A phenylalanine is the only aromatic residue at this site on the DUF3297 family protein from Comamonadaceae. It lies near a strand of alternating leucines and lysines, with polar and charged loops alongside. The binder is a 94-residue minibinder. All structures and binding effects described here are computed, and none has been measured.

Target sequence: MSESNATRPALPDHLSIDPRSPHHVAAVFEHDIGIRFNGKERSDVEEYCVSEGWIKVPAGKTVDRKGRPLLLKLKGQVEAFYR

Starting binder sequence: GESFAEIAIKVLGKAGSAKEFAKLLAKAFEKFSPELKELARELKKVSEEKDEENIYLSIIGLLAKEKGDEDIEVEIDPNNLRESMEKFLKKLAQ

A model of the two together, with the target as the first chain:
Amino acid sequence: MSESNATRPALPDHLSIDPRSPHHVAAVFEHDIGIRFNGKERSDVEEYCVSEGWIKVPAGKTVDRKGRPLLLKLKGQVEAFYR
Amino acid sequence: GESFAEIAIKVLGKAGSAKEFAKLLAKAFEKFSPELKELARELKKVSEEKDEENIYLSIIGLLAKEKGDEDIEVEIDPNNLRESMEKFLKKLAQ
């Protein structure tokens, strides 16, 4: 019996893949999430906010002093969706 | 003296492309101080990337790390990458 798409939580306005972030919602990551930025899907998005219109992506391969990717905020139109 | 961020502002004014900016910046930093030779090597690698946005994002990351400002919030307008770089550099130089 395959699972249907019923009961998937709504994707939040603001979401981060970082479990330490207050914007991390573990339940949504049980599903396959896509992000479109200015109409084009991207796979490098670590955080987004739809209402404020931005995504955060790694600044190349640079890491901060804690060994985490340095993130840059790109302004634009954001759409988050389940596949 | 002149900070590396102020040098980067001057180089940005001379560069006609993201690739040229990375190349000229690598040369400027290599001459500026021995402490910046590793940064210059990384910038040469960045200049070989084909995507203009990736070049700018990589440069921003490298310069923010060199300054030690890992918490700097940088807003990039992908439709105005050069202007976003200039704003970042001015913030970095403050």

In the starting model, the binder's strand pairs with the target's through backbone hydrogen bonds from binder Ile76 to target Lys73 and Lys75. Binder Leu57 and Ile60, on helix 4, join Val74, Ile76 and Pro78 in covering target Leu72, Leu74 and Phe37. Binder Glu53 forms a salt bridge with target Arg42, while binder Lys65 and Glu70 meet the target loop from Thr62 to Arg65. Substitutions always refer to the binder, and each mutant is compared with the template, the best design up to that point.

The mutant carrying Leu57Ala, Ala64Val and Ile76Thr is predicted to bind more weakly. On helix 4, Ala57 only grazes target Leu72 and gives up Leu74, although Val64 makes fuller contact with target Leu70. Thr76 preserves the strand pairing but places a hydroxyl beside the target's leucines. Poorer nonpolar coverage probably outweighs the gain.

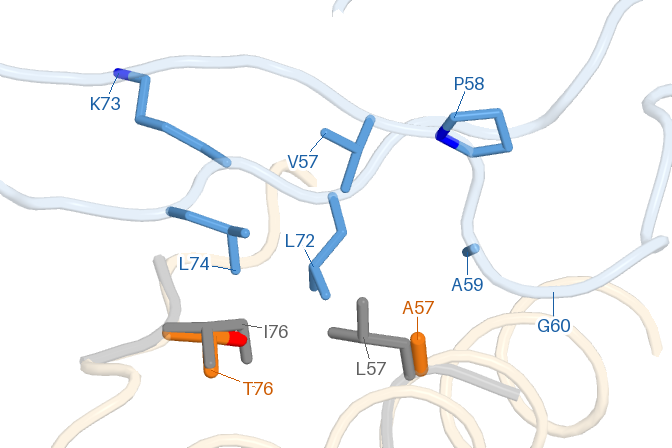
Ile76Thr and Leu57Ala near target Leu72, Lys73 and Leu74, with old side chains in gray, new ones in orange and target residues in blue. Dashes in these pictures mark polar contacts in a single prediction; the text counts only contacts that most of the models share.

Together, Leu57Asp, Glu70Met and Val74Ala are predicted to destabilize the complex greatly. Asp57 loses target Leu74 and sets a charge against Leu72, which is likely to be costly. Ala74 gains a backbone hydrogen bond to target Lys73 but no longer covers Leu72. In the binder's loop, Met70 spreads along the target but lacks the glutamate's hydrogen bond to the Arg65 backbone.

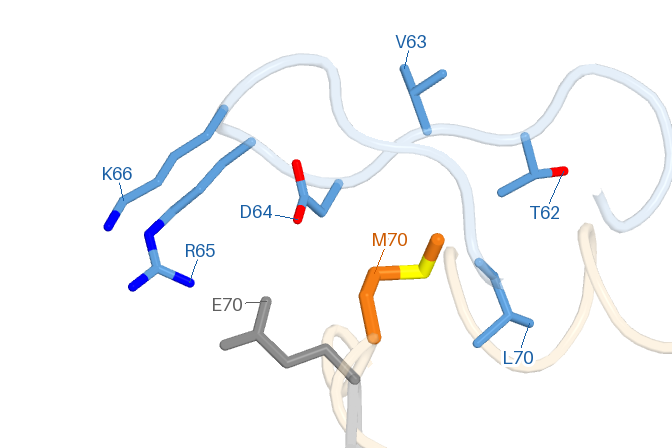
Glu70Met beside the target loop from Thr62 to Lys66, and target Leu70.

Leu62Ile with Pro78Tyr is predicted to diminish binding. Ile62, on helix 4, makes fuller contact with target Thr62. Tyr78, just past the strand, keeps target Phe37 and reaches Lys40 and Arg42, but leaves Leu74. The binder shifts and its Ile76 loses the backbone bond to target Lys73, suggesting that the ring is accommodated at the expense of the original strand pairing.

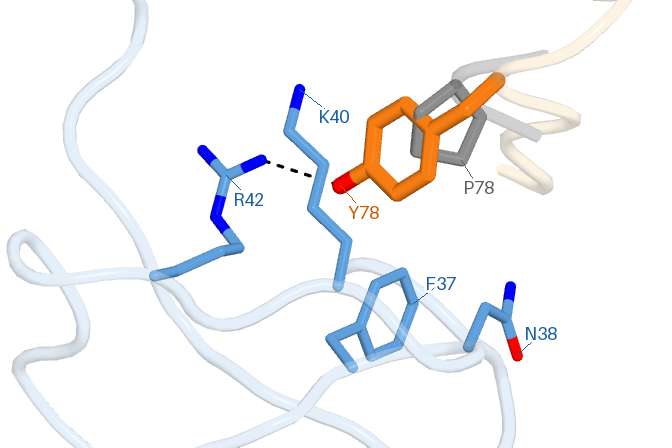
Pro78Tyr near target Phe37, Lys40 and Arg42, with the old binder laid onto the new pose.

Weaker binding is predicted for Ser58Glu, Val74Pro and Ile76Gly. Glu58, on helix 4, hydrogen-bonds to the backbone of target Lys61, and Pro74 still meets target Leu72. Gly76 keeps its backbone bonds but has no side chain for target Leu74, which also loses binder Leu57. Exposing that leucine may contribute, as may the poor strand propensity of glycine and proline.

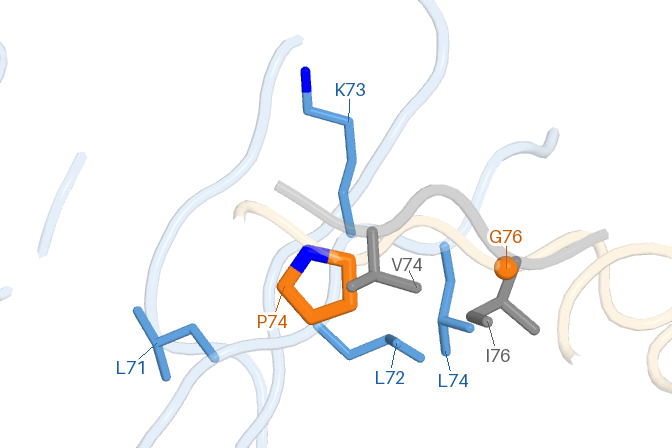
Ile76Gly and Val74Pro opposite target Leu72, Lys73 and Leu74.

Leu57Tyr, Lys65Ala and Glu70Asp are predicted to diminish binding sharply. The pose shifts, with Tyr57 trading target Leu72 for Arg42. Ala65, near the end of helix 4, only brushes target Thr62 and loses the lysine's hydrogen bond to the Val63 backbone. Asp70 gains a salt bridge with target Arg65, which apparently cannot offset these losses.

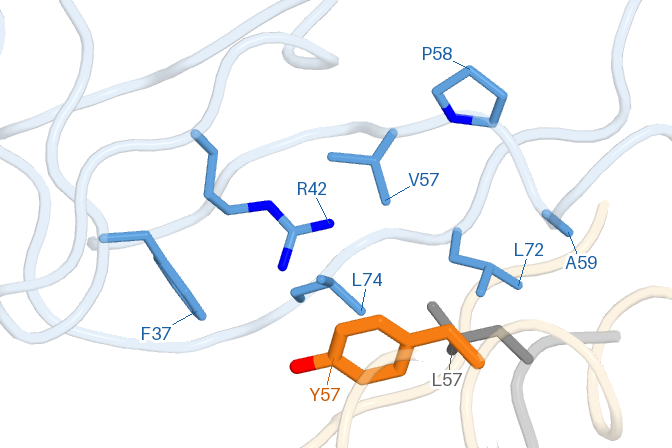
Leu57Tyr among target Phe37, Arg42, Leu72 and Leu74.

The combination of Glu73Arg, Glu75Asp and Pro78Gly leaves predicted binding essentially unchanged. Loop position 73 has no steady target contact before or after. On the strand, Asp75 leaves target Lys73 but forms a salt bridge with Lys75. Gly78 exchanges the proline's nonpolar contacts for a backbone bond to target Lys75, and binder Asn79 gains a hydrogen bond to target Asn38. Gains and losses seem to balance.

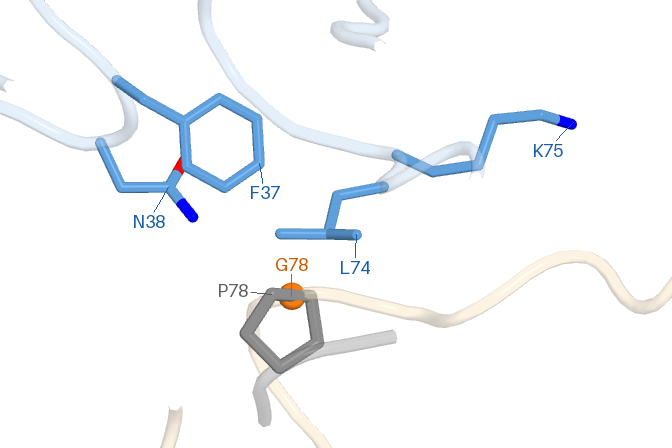
Pro78Gly near target Phe37, Asn38, Leu74 and Lys75.

With Gly61Ala, Lys67Asn and Glu75Asp, the binder is predicted to bind more weakly. Gly61 on helix 4 sits close to target Ala59, Thr62 and Leu70, and the added methyl group presses against Thr62, possibly crowding it. Position 67 has no steady contact. Asp75 again leaves target Lys73, this time without gaining a salt bridge, so it may share the blame.

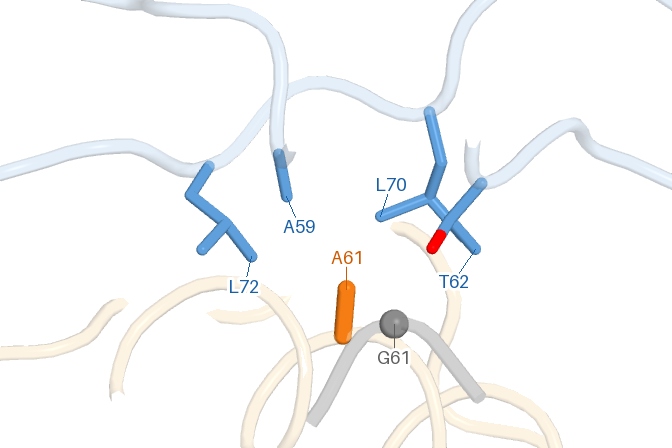
Gly61Ala near target Ala59, Thr62, Leu70 and Leu72.

Glu53Gly, Leu57Ala and Glu75Val are predicted to destabilize the complex. Gly53 loses the salt bridge to target Arg42, and Ala57 rests against target Ala59 instead of the two leucines. Val75 still touches target Lys73 and Lys75 but cannot complement their charge. Any of these changes could contribute.

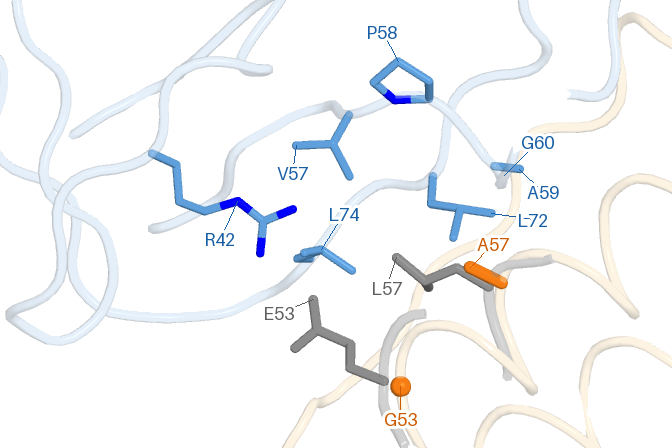
Leu57Ala and Glu53Gly near target Arg42, Ala59, Leu72 and Leu74.

The Leu57Tyr and Ile60Leu mutant is predicted to bind much more weakly. Both helix positions keep their partners: Tyr57 contacts target Leu72 and Leu74, and Leu60 contacts Leu72. The contacts therefore do not explain the result, though a rigid ring or a differently branched chain may fit the patch less well.

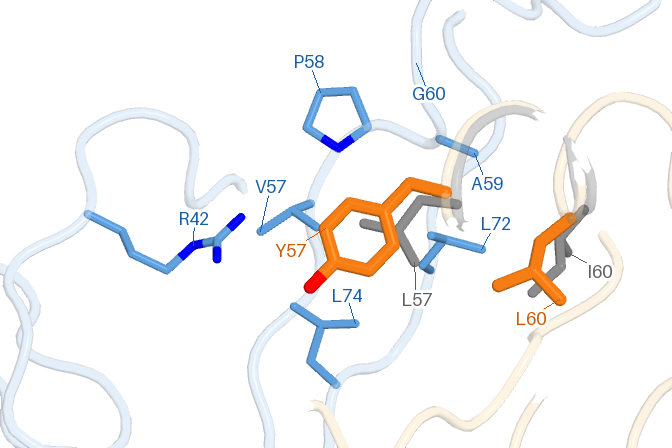
Leu57Tyr and Ile60Leu facing target Leu72 and Leu74.

Pairing Glu53Val with Leu57Phe is also predicted to diminish binding severely. Val53 cannot form the salt bridge with target Arg42, and binder Glu70 loses contact with target Asp64. Phe57 still reaches both target leucines. Since smaller, charged and aromatic replacements all appear in poorer mutants, leucine seems well matched to position 57, although no mutant changes it alone.

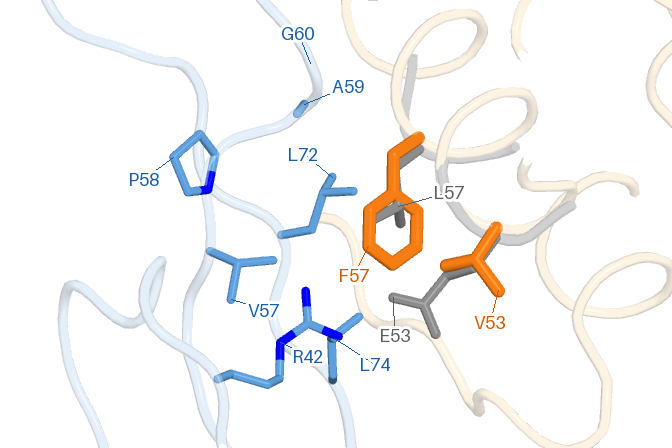
Leu57Phe and Glu53Val near target Arg42, Leu72 and Leu74.

Gly61His with Glu75Tyr is predicted to destabilize the complex markedly. No reliable binding arrangement emerges, so new contacts cannot be assigned. Histidine may be too large where the glycine let helix 4 approach the target loop, and tyrosine removes a negative charge beside the target's lysines.

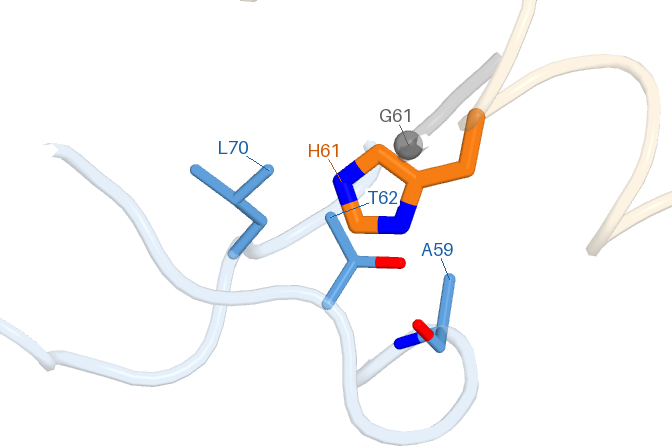
Gly61His in an uncertain pose, with target Ala59, Thr62 and Leu70.

Ala15Ser, Ile72Met and Ile76Val are predicted to boost binding, and all three pass into the template. Loop positions 15 and 72 have no steady target contact in either form. Val76 retains the backbone bonds to target Lys73 and Lys75 and the contact with Leu74. Valine suits a strand and may fit more easily, but the contacts do not reveal the source of the gain.

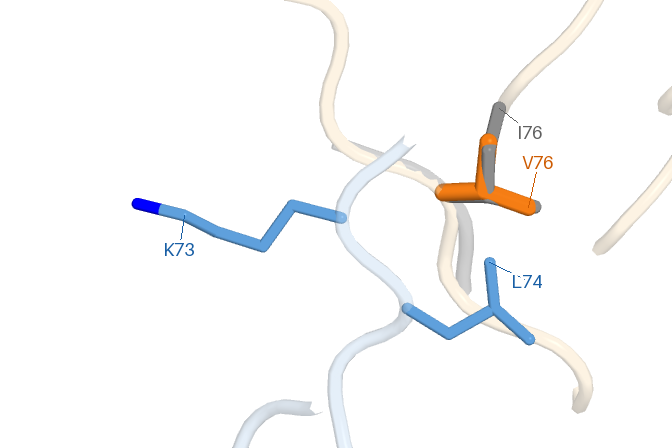
Ile76Val opposite target Lys73 and Leu74.

On this template, Glu53Tyr and Val76Glu have no appreciable effect on predicted binding, and neither is kept. The binder shifts. Glu76 abandons its strand pairing and target Leu74 for a backbone hydrogen bond to target Asn38 and a salt bridge with Arg42. Tyr53 lies against that arginine and hydrogen-bonds to it in place of the old salt bridge. This more polar arrangement appears to make up for what it displaces.

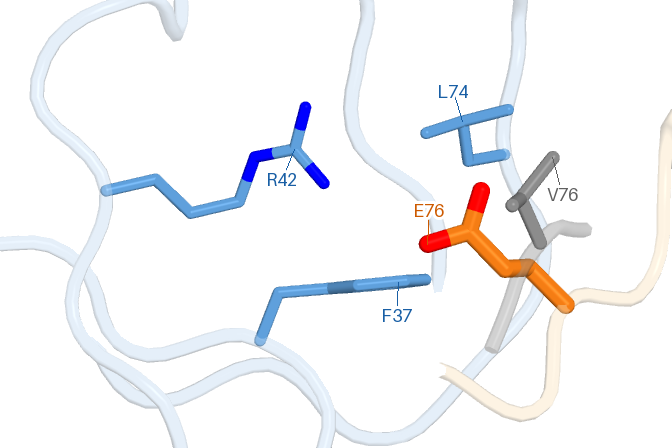
Val76Glu near target Phe37, Arg42 and Leu74, with the old binder laid onto the new pose.

Far weaker binding is predicted for Glu75Ile with Val76Phe. Ile75 loses contact with target Lys73 and the salt bridge that Glu75 makes with Lys75 in the current template. Phe76 touches target Leu74 but forfeits the backbone pairing, and binder Pro78 loses Leu74. The ring may be too bulky to let the strands close, and here no new salt bridge compensates.

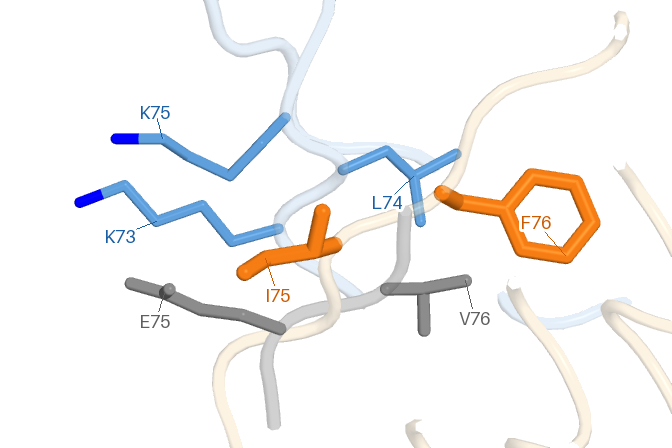
Val76Phe and Glu75Ile opposite target Lys73, Leu74 and Lys75.

Leu62Met, Lys65Arg and Asp71Glu are predicted to diminish binding. Met62, like the leucine, only skims target Thr62. Binder Arg65 keeps Thr62 but loses the hydrogen bond to the target Val63 backbone. In the binder's loop, Glu71 gives up the aspartate's salt bridge with target Arg65 and approaches the like-charged target Asp64. Even with charges conserved, side-chain length and shape seem to matter here.

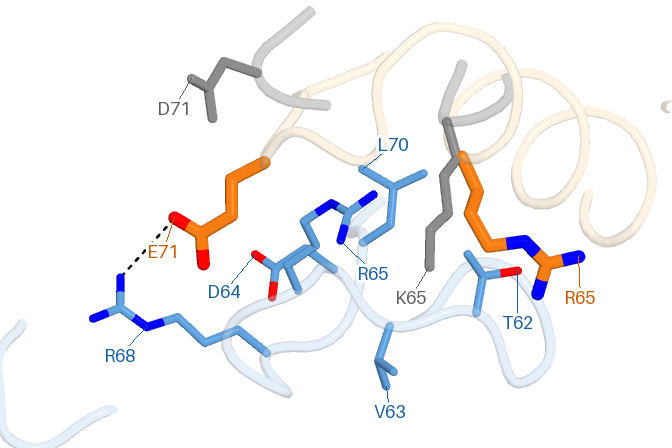
Lys65Arg and Asp71Glu beside target Thr62, Val63, Asp64 and Arg65.

The mutant with Ser58Asn, Ile60Val and Lys65Tyr is predicted to bind far more weakly. Asn58 remains in only glancing contact, and the shorter Val60 still meets target Leu72. Tyr65 lies along the target loop from Thr62 to Arg65 but makes no hydrogen bond to Val63, while binder Glu70 loses target Leu70. Every replacement of binder Lys65 tested loses that bond, which may be part of the cost.

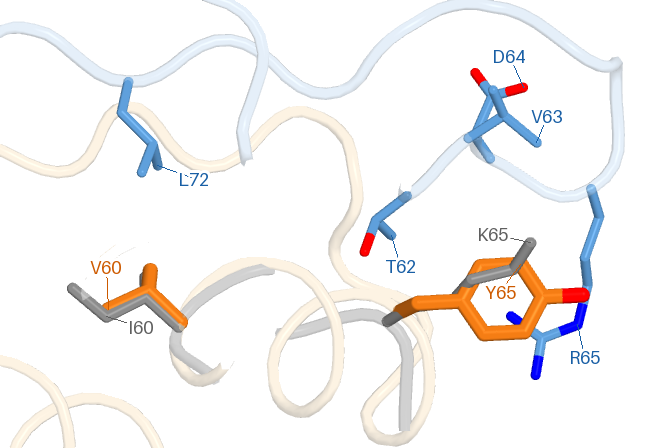
Lys65Tyr and Ile60Val near the target loop from Thr62 to Arg65, and target Leu72.

Asn54Glu and Asp69Ala are predicted to stabilize the complex, and both join the template. On helix 4, Glu54 gains a faint contact with target Gly60, while loop position 69 has no steady contact before or after. This hardly explains the gain, although glutamate generally suits a helix better than asparagine does.

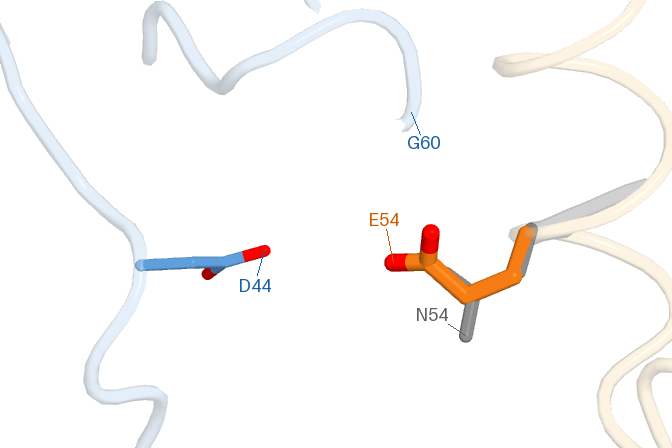
Asn54Glu with target Asp44 and Gly60.

With Lys10Arg, Lys37Arg and Lys91Arg, the binder is predicted to bind more tightly, and these substitutions are kept. They lie on helices 1, 3 and 5, and none makes steady contact with the target in either form. The benefit is presumably indirect, since the interface contacts offer no explanation.

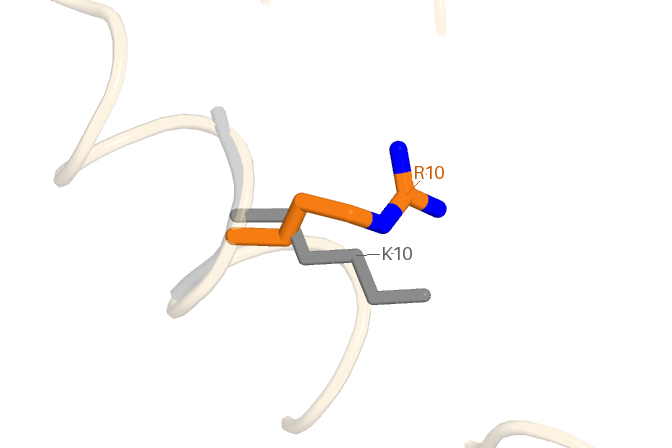
Lys10Arg, with no target residue close enough to be drawn.

This mutant is the best design overall and is predicted, with a confidently modelled interface, to bind far more tightly than the starting binder. It carries Lys10Arg, Ala15Ser, Lys37Arg, Asn54Glu, Asp69Ala, Ile72Met, Ile76Val and Lys91Arg.

Final binder sequence: GESFAEIAIRVLGKSGSAKEFAKLLAKAFEKFSPELRELARELKKVSEEKDEEEIYLSIIGLLAKEKGAEDMEVEVDPNNLRESMEKFLKRLAQ

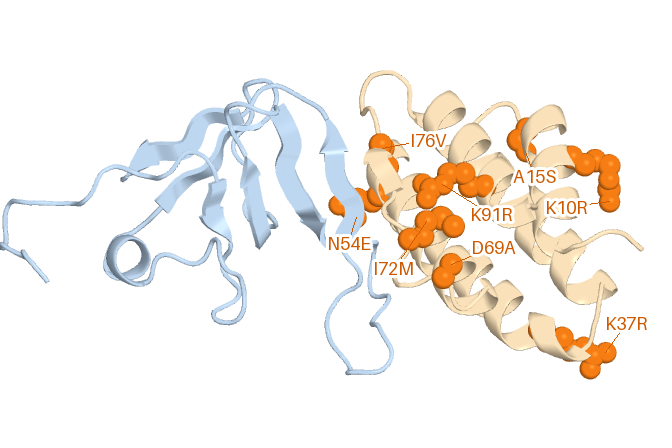
The final complex, with the target in pale blue, the binder in pale orange and side chains that differ from the start as orange spheres.

The predictions favor a binder that pairs its strand with target Lys73 and Lys75 and covers target Leu72 and Leu74 with medium-sized aliphatic side chains. Here that means Leu57 and Ile60 on the helix and Val74 and Val76 on the strand. Binder Pro78 covers target Phe37 and Leu74, though glycine is tolerated in one combination. Around this core, the favored binder residues are acidic: Glu53 for target Arg42, Glu70 and Asp71 for target Arg65, and Glu73 and Glu75 for the strand's lysines. Binder Lys65 supplies a hydrogen bond to the target Val63 backbone, and Gly61 leaves room for the target loop.

The predictions disfavor shrinking or charging binder position 57, enlarging position 61, replacing Lys65, removing the charge at 75, and placing aromatic rings at 57, 76 or 78. Because substitutions always come in groups, these preferences are inferred from patterns. The predicted gains come from preserving the core, with a small trim at position 76 and changes at or beyond the edge of the interface.